# Fitting a Minibinder to a TlpA Disulfide Reductase

A site made largely of loops and a strand edge poses a problem of hydration. Its exposed main-chain groups are already hydrogen-bonded to water, so a binder must replace the bonds it displaces while also covering the nonpolar side chains between them. The target here, a TlpA disulfide reductase family protein from Nocardioides, presents such a surface.

Target sequence: MRVLPDLSLRCLTSQEEVRLRDLGGRAMVVNLWATWCGPCRAEMPMLQAAHDDLGGQVAFLGVGTKDPSTVAGPFLEEVGVRYPQVVDPAAELLRATQVPGLPVTLFLAPDGEIVDQHIGRLDRDTLDELVAKILEDAASRH

Starting minibinder, 73 residues: MTGNEVHREFRRAYDEFEALVRAHGLREPWRHPEARRVLLRLKELMRQLREHGFEHDRGNPDDSLLFRSVDRL

The two are predicted to dock like this:
């Protein structure tokens, strides 16, 4: 059974830290990205649009991999992504996935369990299917 | 194959590569026949991952031997 590692990552826009094991309460999409990743840049505007369409049903979290905030911030502005972000300067989350690159998108049930993982660029239809799956899975668990 | 299925095969092949490196003390795996065969498989799987809109983290030191070895093929 897959769960997020016991890591605390700093919020991009504040000094606050997020303990990854404390994420929960809503179904969640966690997107790992980096500024050097072309496929990440290609998908992220769609992720923002889906975030806007889904309203409060699903939380979105971005994880900026290895990039310093001085580079990550302008990149997010350029792609138009505004949902919450944390920074992972040592790529600890990416290492935990054992995936040798990006993007990686994790789909979490409200209890914090990783229900699904997507490796590579997402399109909107695939994102919608995976989100529906985590919402359906959440309903089954009561 | 989906990106997830390609990645699963990549992990399997990568584990085999690391086992060969360890078993034979390989410094230049691309010169060893069995390791070279696995490296050729890994190179193809990396290509398939890129077709799924994926970019390898070539700056990860944990994978330095893999990337150097594939580059020598």
């Amino acid at each position: 059974m897959r769960v997020l590692p016991d890591l605390s990552l700093r919020c991009l826009t504040s000094q606050e830290e997020v303990r990854l094991r404390d994420l929960g309460g809503r179904a969640m999409v966690v997107n790992l990205w980096a500024t050097w990743c072309g496929p990440c840049r290609a998908e992220m505007p769609m992720l923002q649009a889906a975030h806007d369409d889904l309203g409060g049903q699903v939380a979105f979290l971005g994880v900026g991999t290895k990039d310093p905030s001085t580079v990550a911030g302008p990149f997010l502005e350029e792609v138009g992504v505004r949902y919450p972000q944390v920074v992972d300067p040592a790529a600890e989350l990416l290492r935990a996935t054992q995936v040798p690159g990006l993007p990686v998108t994790l789909f979490l049930a409200p209890d914090g369990e990783i229900v699904d993982q997507h490796i590579g660029r997402l399109d909107r239809d695939t994102l919608d299917e995976l989100v529906a799956k985590i919402l359906e899975d959440a309903a089954s668990r009561h | 194959m989906t990106g997830n299925e390609v990645h699963r095969e990549f992990r399997r092949a990568y584990d085999e590569f690391e086992a060969l490196v360890r078993a034979h003390g390989l410094r230049e795996p691309w010169r060893h026949p069995e390791a070279r065969r696995v490296l050729l498989r890994l190179k193809e799987l990396m290509r398939q991952l890129r077709e799924h809109g994926f970019e390898h983290d070539r700056g990860n030191p944990d994978d330095s031997l893999l990337f150097r070895s594939v580059d020598r093929l």

In the starting complex, binder residues His52 to Asp57 form backbone hydrogen bonds with target Arg121, Leu102 and Pro100, while the binder's first helix lies against target Val99, Pro100 and Ile119. All structures and binding effects described here come from computation and await testing at the bench. Each variant is built from, and compared with, the working design, meaning the best sequence found up to that point.

## 1. E55I

The mutation E55I sends computed binding sharply down. In the binder's loop, Glu55 rests against target Trp36 and Pro39, hydrogen-bonds to the backbone of Gly38, and pairs its own backbone with that of Leu102. With isoleucine, the binder cannot be placed reliably on the target. A pure hydrocarbon may be a poor match for a spot bordered by polar main-chain groups.

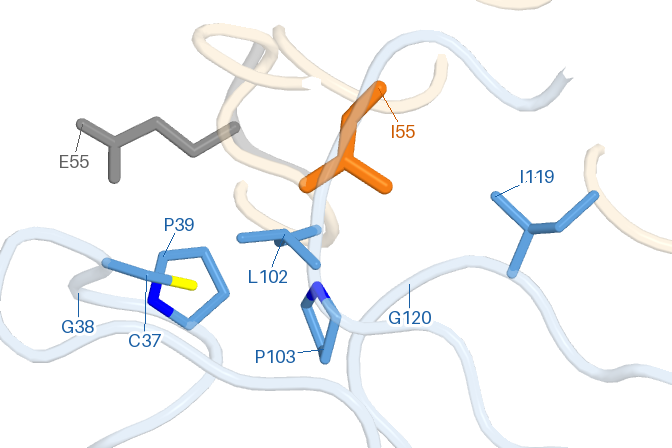
E55I, with the old side chain in gray, the new one in orange, and target residues including Cys37, Gly38, Pro39 and Leu102 in blue. Throughout, dashed lines are the polar contacts of just the one model drawn; the text counts only contacts that most of the models share.

## 2. H7N, E55R and D57T

When H7N, E55R and D57T are made together, computed binding falls steeply. Binder His7 had bonded to the backbone of target Gln98 and touched Val99 and Ile119, while binder Asp57 had formed a salt bridge with target Lys66. The variant gives no dependable structure for the complex. Removing acidic groups and adding an arginine near a target lysine is plausibly unfavorable, but the mutations cannot be judged separately.

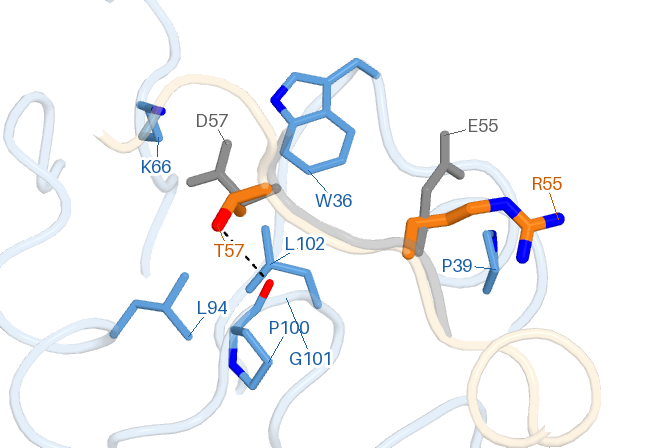
E55R and D57T, shown with target Trp36, Pro39, Lys66, Pro100 and Leu102.

## 3. G53D

Computed binding goes down with G53D. This binder loop residue keeps its backbone hydrogen bond to target Arg121, and its new side chain meets Pro39 and Arg121. Elsewhere, however, binder Asn4 loses its bond to the backbone of target Ile119. Making room for a side chain may shift the binder enough to outweigh the added contact.

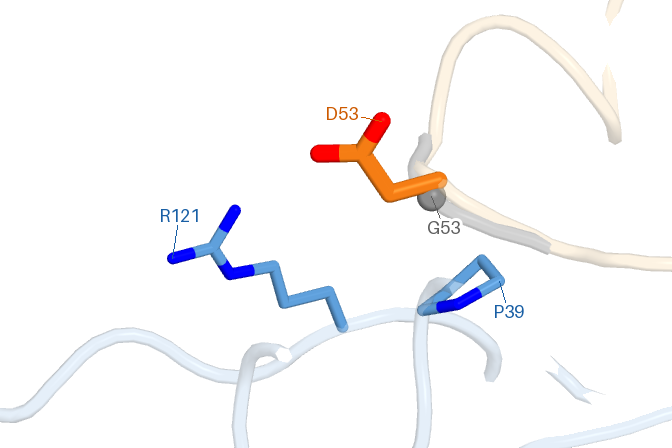
G53D beside target Pro39 and Arg121.

## 4. H52Y

H52Y lowers computed binding. At the end of the binder's second helix, histidine and tyrosine both engage target Arg121 through the backbone alone, so the larger ring adds no contact. Meanwhile, the bond from binder His7 to the backbone of target Gln98 disappears, which suggests an indirect cost.

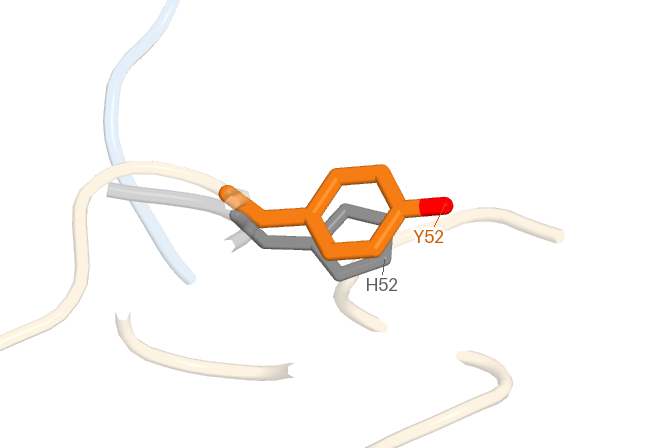
H52Y, with no target residue near enough to be drawn.

## 5. N60D

With N60D, computed binding goes down. This binder loop position only grazes target Lys66 before and after the mutation, and the new carboxylate forms no salt bridge. The contacts do not explain the decline.

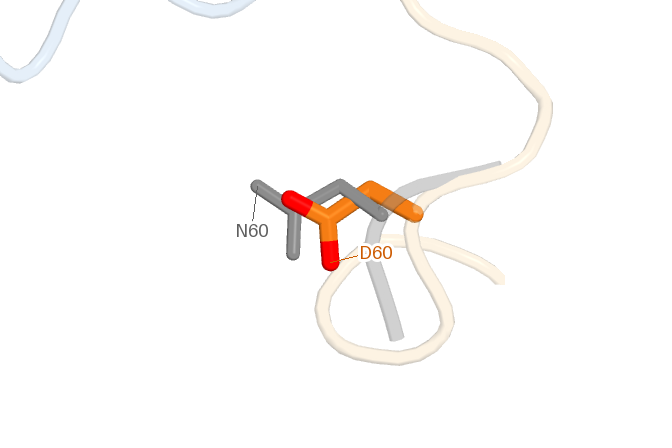
N60D on the binder, with no target residue within drawing range.

## 6. F10P

F10P produces a large drop in computed binding. Phe10, in the binder's first helix, lies against target Pro100, and the variant has no trustworthy docked arrangement. Proline lacks the amide hydrogen that a helix uses for its internal bonds, so the mutation probably distorts the helix as well as removing a nonpolar contact.

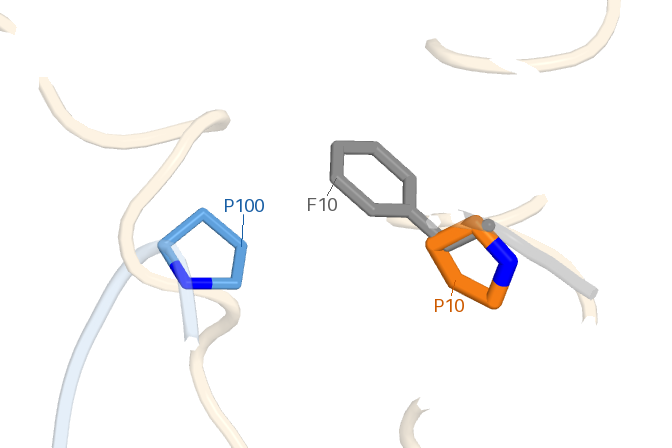
F10P laid onto the working design's pose, beside target Pro100.

## 7. F54S

Computed binding goes far down with F54S. From the binder loop, Phe54 nestles among target Val99, Pro100, Gly101, Leu102, Ile119 and Gly120, whereas serine only skims part of this patch. Binder Asn4 also loses its bond to target Ile119, and a new contact between binder Arg11 and target Gln98 does not compensate. A small polar side chain apparently leaves this nonpolar hollow unfilled.

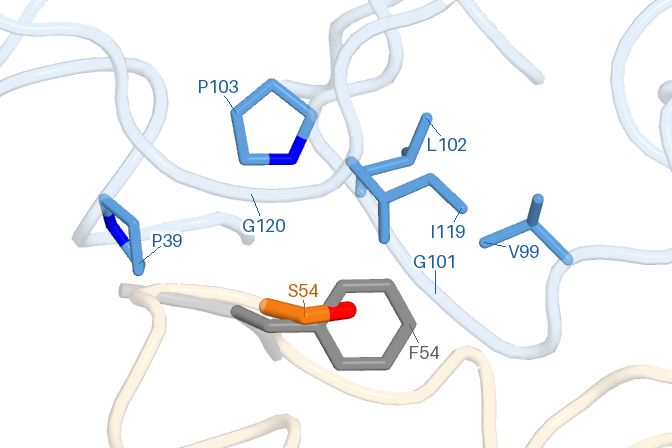
F54S among target Val99, Gly101, Leu102, Ile119 and Gly120.

## 8. E55N

E55N brings a steep fall in computed binding. Asparagine preserves the contacts with target Trp36 and Pro39 and the backbone pairing with Leu102, but lacks the bond to Gly38. Binder Arg11 gains a bond to the backbone of target Gln98. These modest differences do not account for so large an effect.

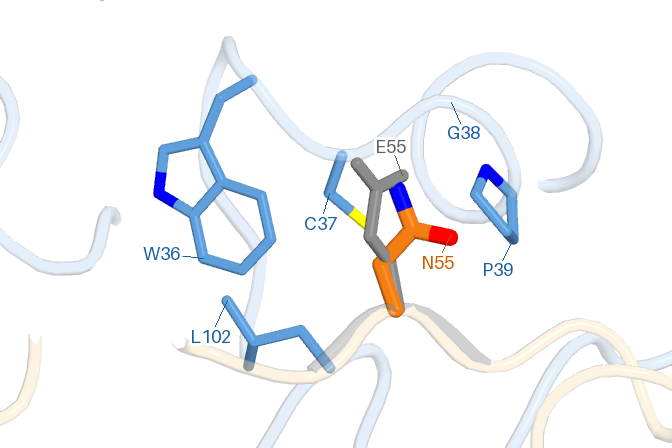
E55N with target Trp36, Cys37, Gly38, Pro39 and Leu102.

## 9. F54K

After F54K, computed binding is sharply down. The broad contact of binder Phe54 with the target surface around Val99, Leu102 and Ile119 gives way to a complex too uncertain to interpret. Lysine has length, but burying its charge there would probably be costly. Like serine, it points to a need for nonpolar bulk.

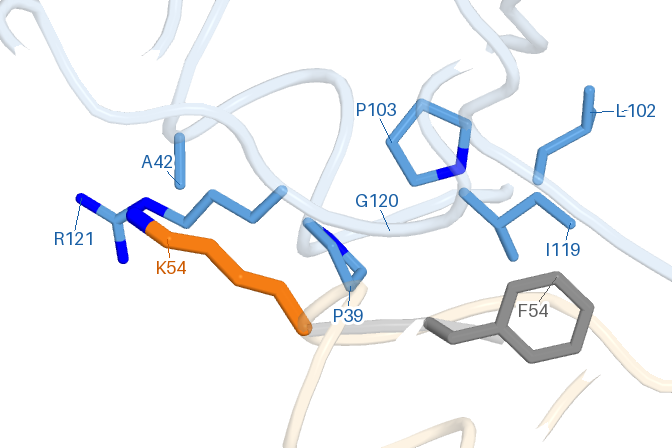
F54K laid onto the working design's pose, near target Pro39, Leu102, Ile119 and Arg121.

## 10. G3S

Computed binding goes up with G3S. Near the start of the binder's first helix, glycine scarcely reaches target Ile119, but serine sits against it and hydrogen-bonds to its backbone. Binder Arg11 also gains a bond to the backbone of target Gln98. A small polar side chain seems well suited to the exposed strand edge, and this variant becomes the working design.

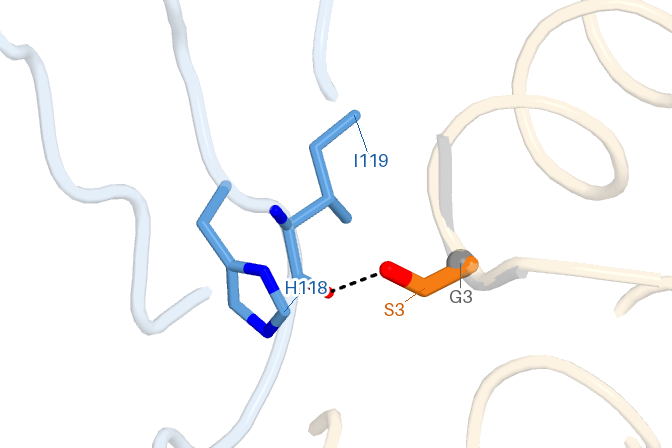
G3S next to target His118 and Ile119.

## 11. F10Y, E55H and D57P

Combining F10Y, E55H and D57P drives computed binding far down. The original residues touch target Pro100, Trp36, Pro39 and Lys66, among others, and the variant finds no reliable placement. Proline at binder position 57 has neither a charge for the salt bridge nor an amide hydrogen for backbone pairing. That makes it a reasonable suspect, although the other mutations may contribute.

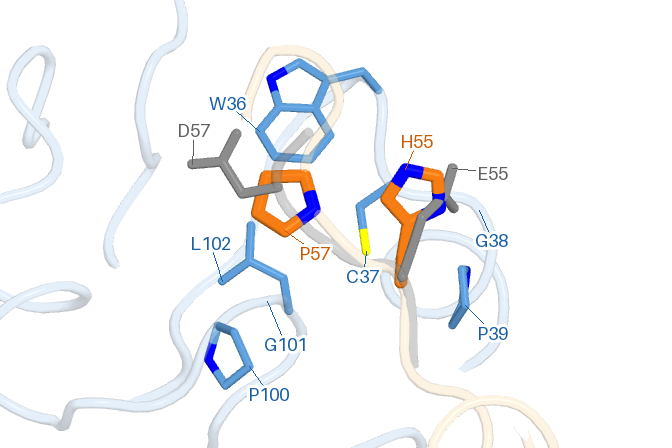
E55H and D57P, shown with target Trp36, Pro39, Pro100 and Leu102.

## 12. E55T

E55T leaves computed binding about the same, so the working design keeps Glu55. Threonine retains the contact with target Trp36 and the backbone pairing with Leu102, exchanges Pro39 for Cys37, and makes no bond to Gly38. That bond is therefore apparently dispensable, and its loss alone cannot explain the asparagine result. The precise fit of the side chain seems to matter more.

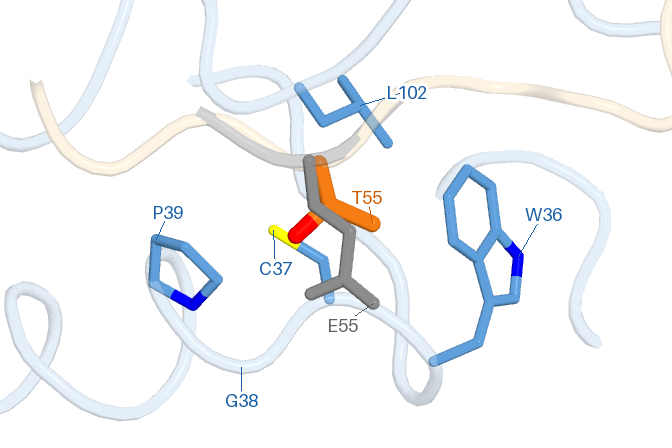
E55T beside target Trp36, Cys37, Gly38, Pro39 and Leu102.

## 13. D71E

Computed binding holds steady with D71E, which is not carried forward. Neither acid makes lasting contact with the target from this position in the binder's third helix. A mutation that conserves charge away from the interface would be expected to matter little.

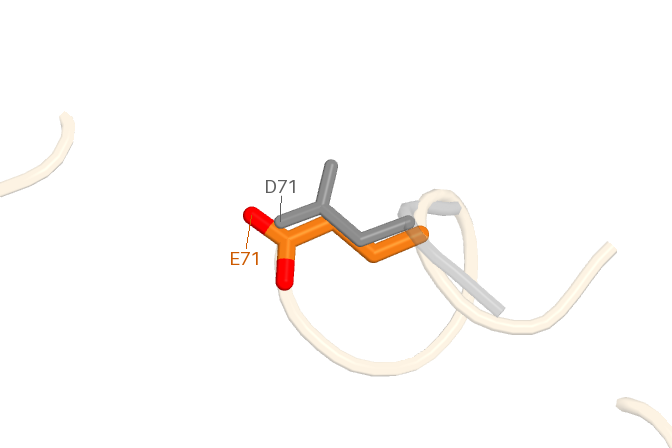
D71E, with no target residue close enough to appear.

## 14. F10M

With F10M, computed binding is essentially unchanged, and Phe10 stays. Methionine only brushes target Pro100, and binder Arg11 loses its bond to target Gln98. Since a looser contact is tolerated here, the earlier proline result more likely reflects damage to the helix than loss of the aromatic ring.

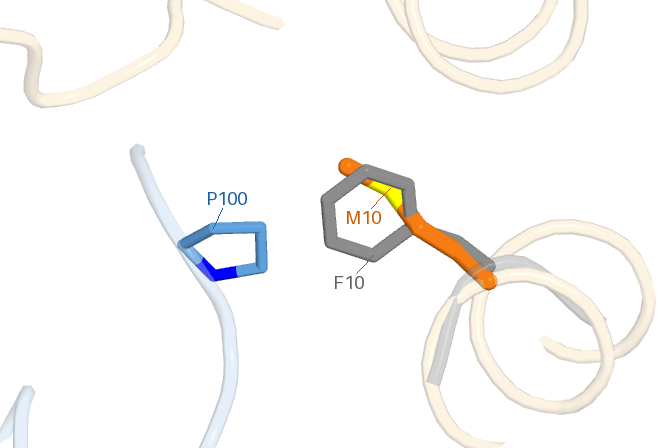
F10M alongside target Pro100.

## 15. E55F

E55F takes computed binding steeply down. The ring touches target Trp36, Cys37 and Pro39, and the backbone pairing with Leu102 survives. The bond to target Gly38 is absent, as is the one from binder His7 to target Gln98. Together with the isoleucine result, this suggests that large nonpolar groups suit binder position 55 poorly, even when they make contact.

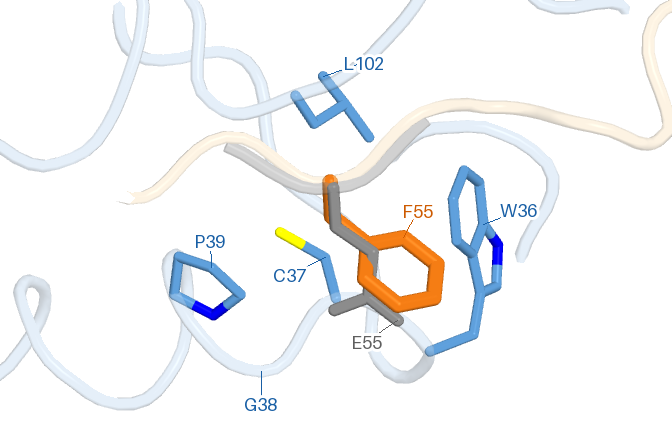
E55F against target Trp36, Cys37, Gly38, Pro39 and Leu102.

## 16. D57E

D57E makes no appreciable difference to computed binding and is not retained. Glutamate keeps the contact with target Trp36, the salt bridge with Lys66 and the backbone bond with Pro100, and it reaches Arg95 for a further salt bridge. Surface ion pairs often gain little over hydration of the separate charges, which may be the case here.

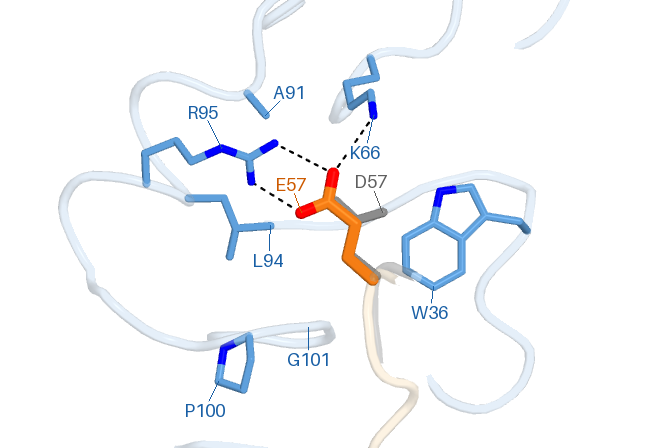
D57E with target Trp36, Lys66, Arg95 and Pro100.

## 17. H7F, F54L and E55T

Together, H7F, F54L and E55T raise computed binding, and all enter the working design. Binder Phe7 gives up histidine's hydrogen bond but lies across target Gln98 and Pro100 as well as Val99 and Ile119. Binder Leu54 keeps the contacts of Phe54 except target Ile119, and binder Thr55 again meets target Trp36 and Cys37.

Elsewhere, binder His56 gains a bond to the backbone of target Pro100, and binder Arg11 now leans on target Gln98 instead of bonding to it. Because E55T alone was neutral, better nonpolar coverage from positions 7 and 54 is a plausible explanation, but no single mutation can be credited.

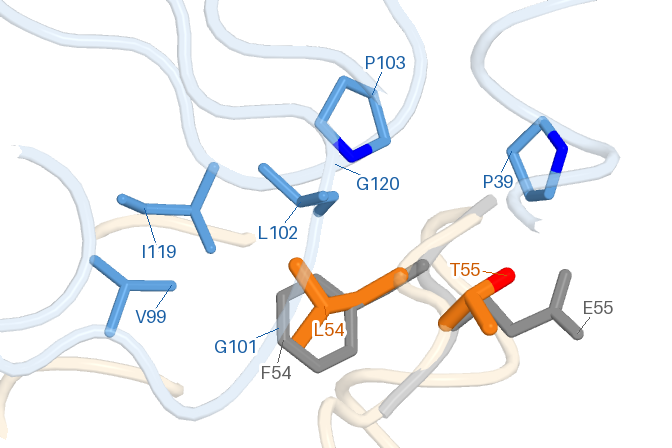
F54L and E55T, shown with target Pro39, Val99, Leu102, Ile119 and Gly120.

## 18. D63Y

Computed binding goes up with D63Y, which joins the working design. Asp63, in the binder loop, makes only glancing contact with target Pro100. Tyrosine settles against Gln98 and Pro100 and hydrogen-bonds to the Gln98 backbone. Binder Pro61 also comes to rest on target Arg95, although binder His56 loses its bond to target Pro100. A ring tipped with a hydroxyl appears to serve both the nonpolar surface and the exposed main chain.

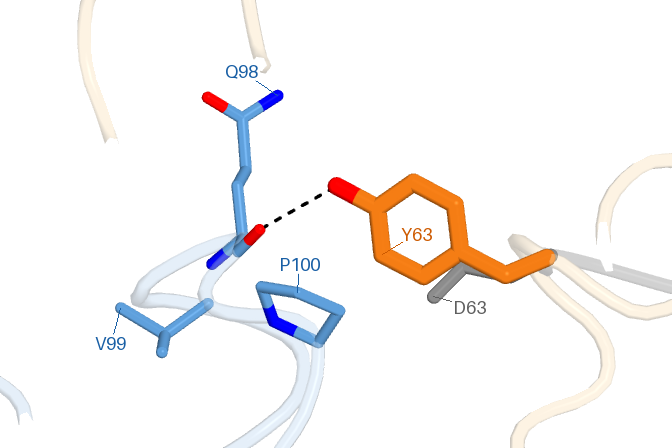
D63Y beside target Gln98, Val99 and Pro100.

## 19. Y63P

Y63P sends computed binding down, so Tyr63 remains. Proline keeps none of tyrosine's contacts with target Gln98 and Pro100. Binder Pro61 also leaves target Arg95, and a new bond from binder Asn60 to that arginine does not make up the difference. The result supports a direct role for the tyrosine, though proline may also reshape the loop.

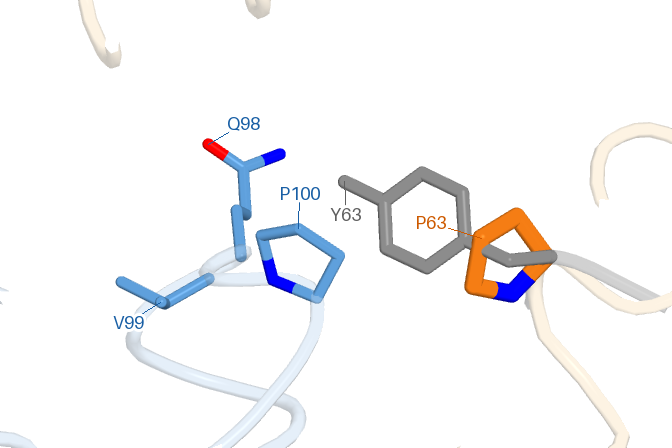
Y63P beside target Gln98, Val99 and Pro100.

## The resulting design

The best design carries G3S, H7F, F54L, E55T and D63Y. Its computed binding is far above that of the starting minibinder, and its interface is predicted with confidence.

Final sequence: MTSNEVFREFRRAYDEFEALVRAHGLREPWRHPEARRVLLRLKELMRQLREHGLTHDRGNPDYSLLFRSVDRL

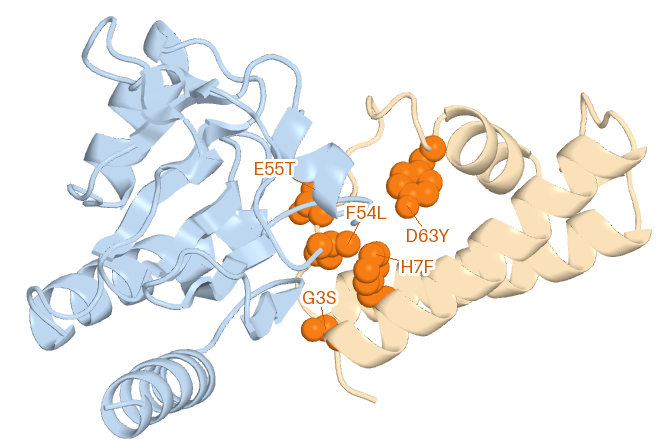
The whole final complex, with the target in pale blue, the binder in pale orange, and side chains that differ from the start as orange spheres.

## What this target asks of a binder

The predictions favor a binder segment whose backbone, at positions 52, 53, 55 and 57, pairs with target Arg121, Leu102 and Pro100. Within it, they favor glycine over aspartate at 53, nonpolar bulk at 54 (phenylalanine, or leucine as tested alongside Phe7 and Thr55), and glutamate or threonine at 55. Either acid at 57 serves to meet target Lys66.

Around this segment, the favored side chains cover nonpolar surface or satisfy exposed main chain. Binder Ser3 bonds to target Ile119, binder Phe7 spreads over target Val99 and its neighbors, and binder Tyr63 engages target Gln98 and Pro100. Binder position 10 accepts phenylalanine or methionine.

The predictions argue most strongly against serine or lysine at 54, isoleucine, phenylalanine or asparagine at 55, and proline in the helix at 10. They also disfavor tyrosine at 52, aspartate at 60 and proline at 63. An added contact does not by itself raise computed binding, so each mutation is best judged by its effect on the whole interface.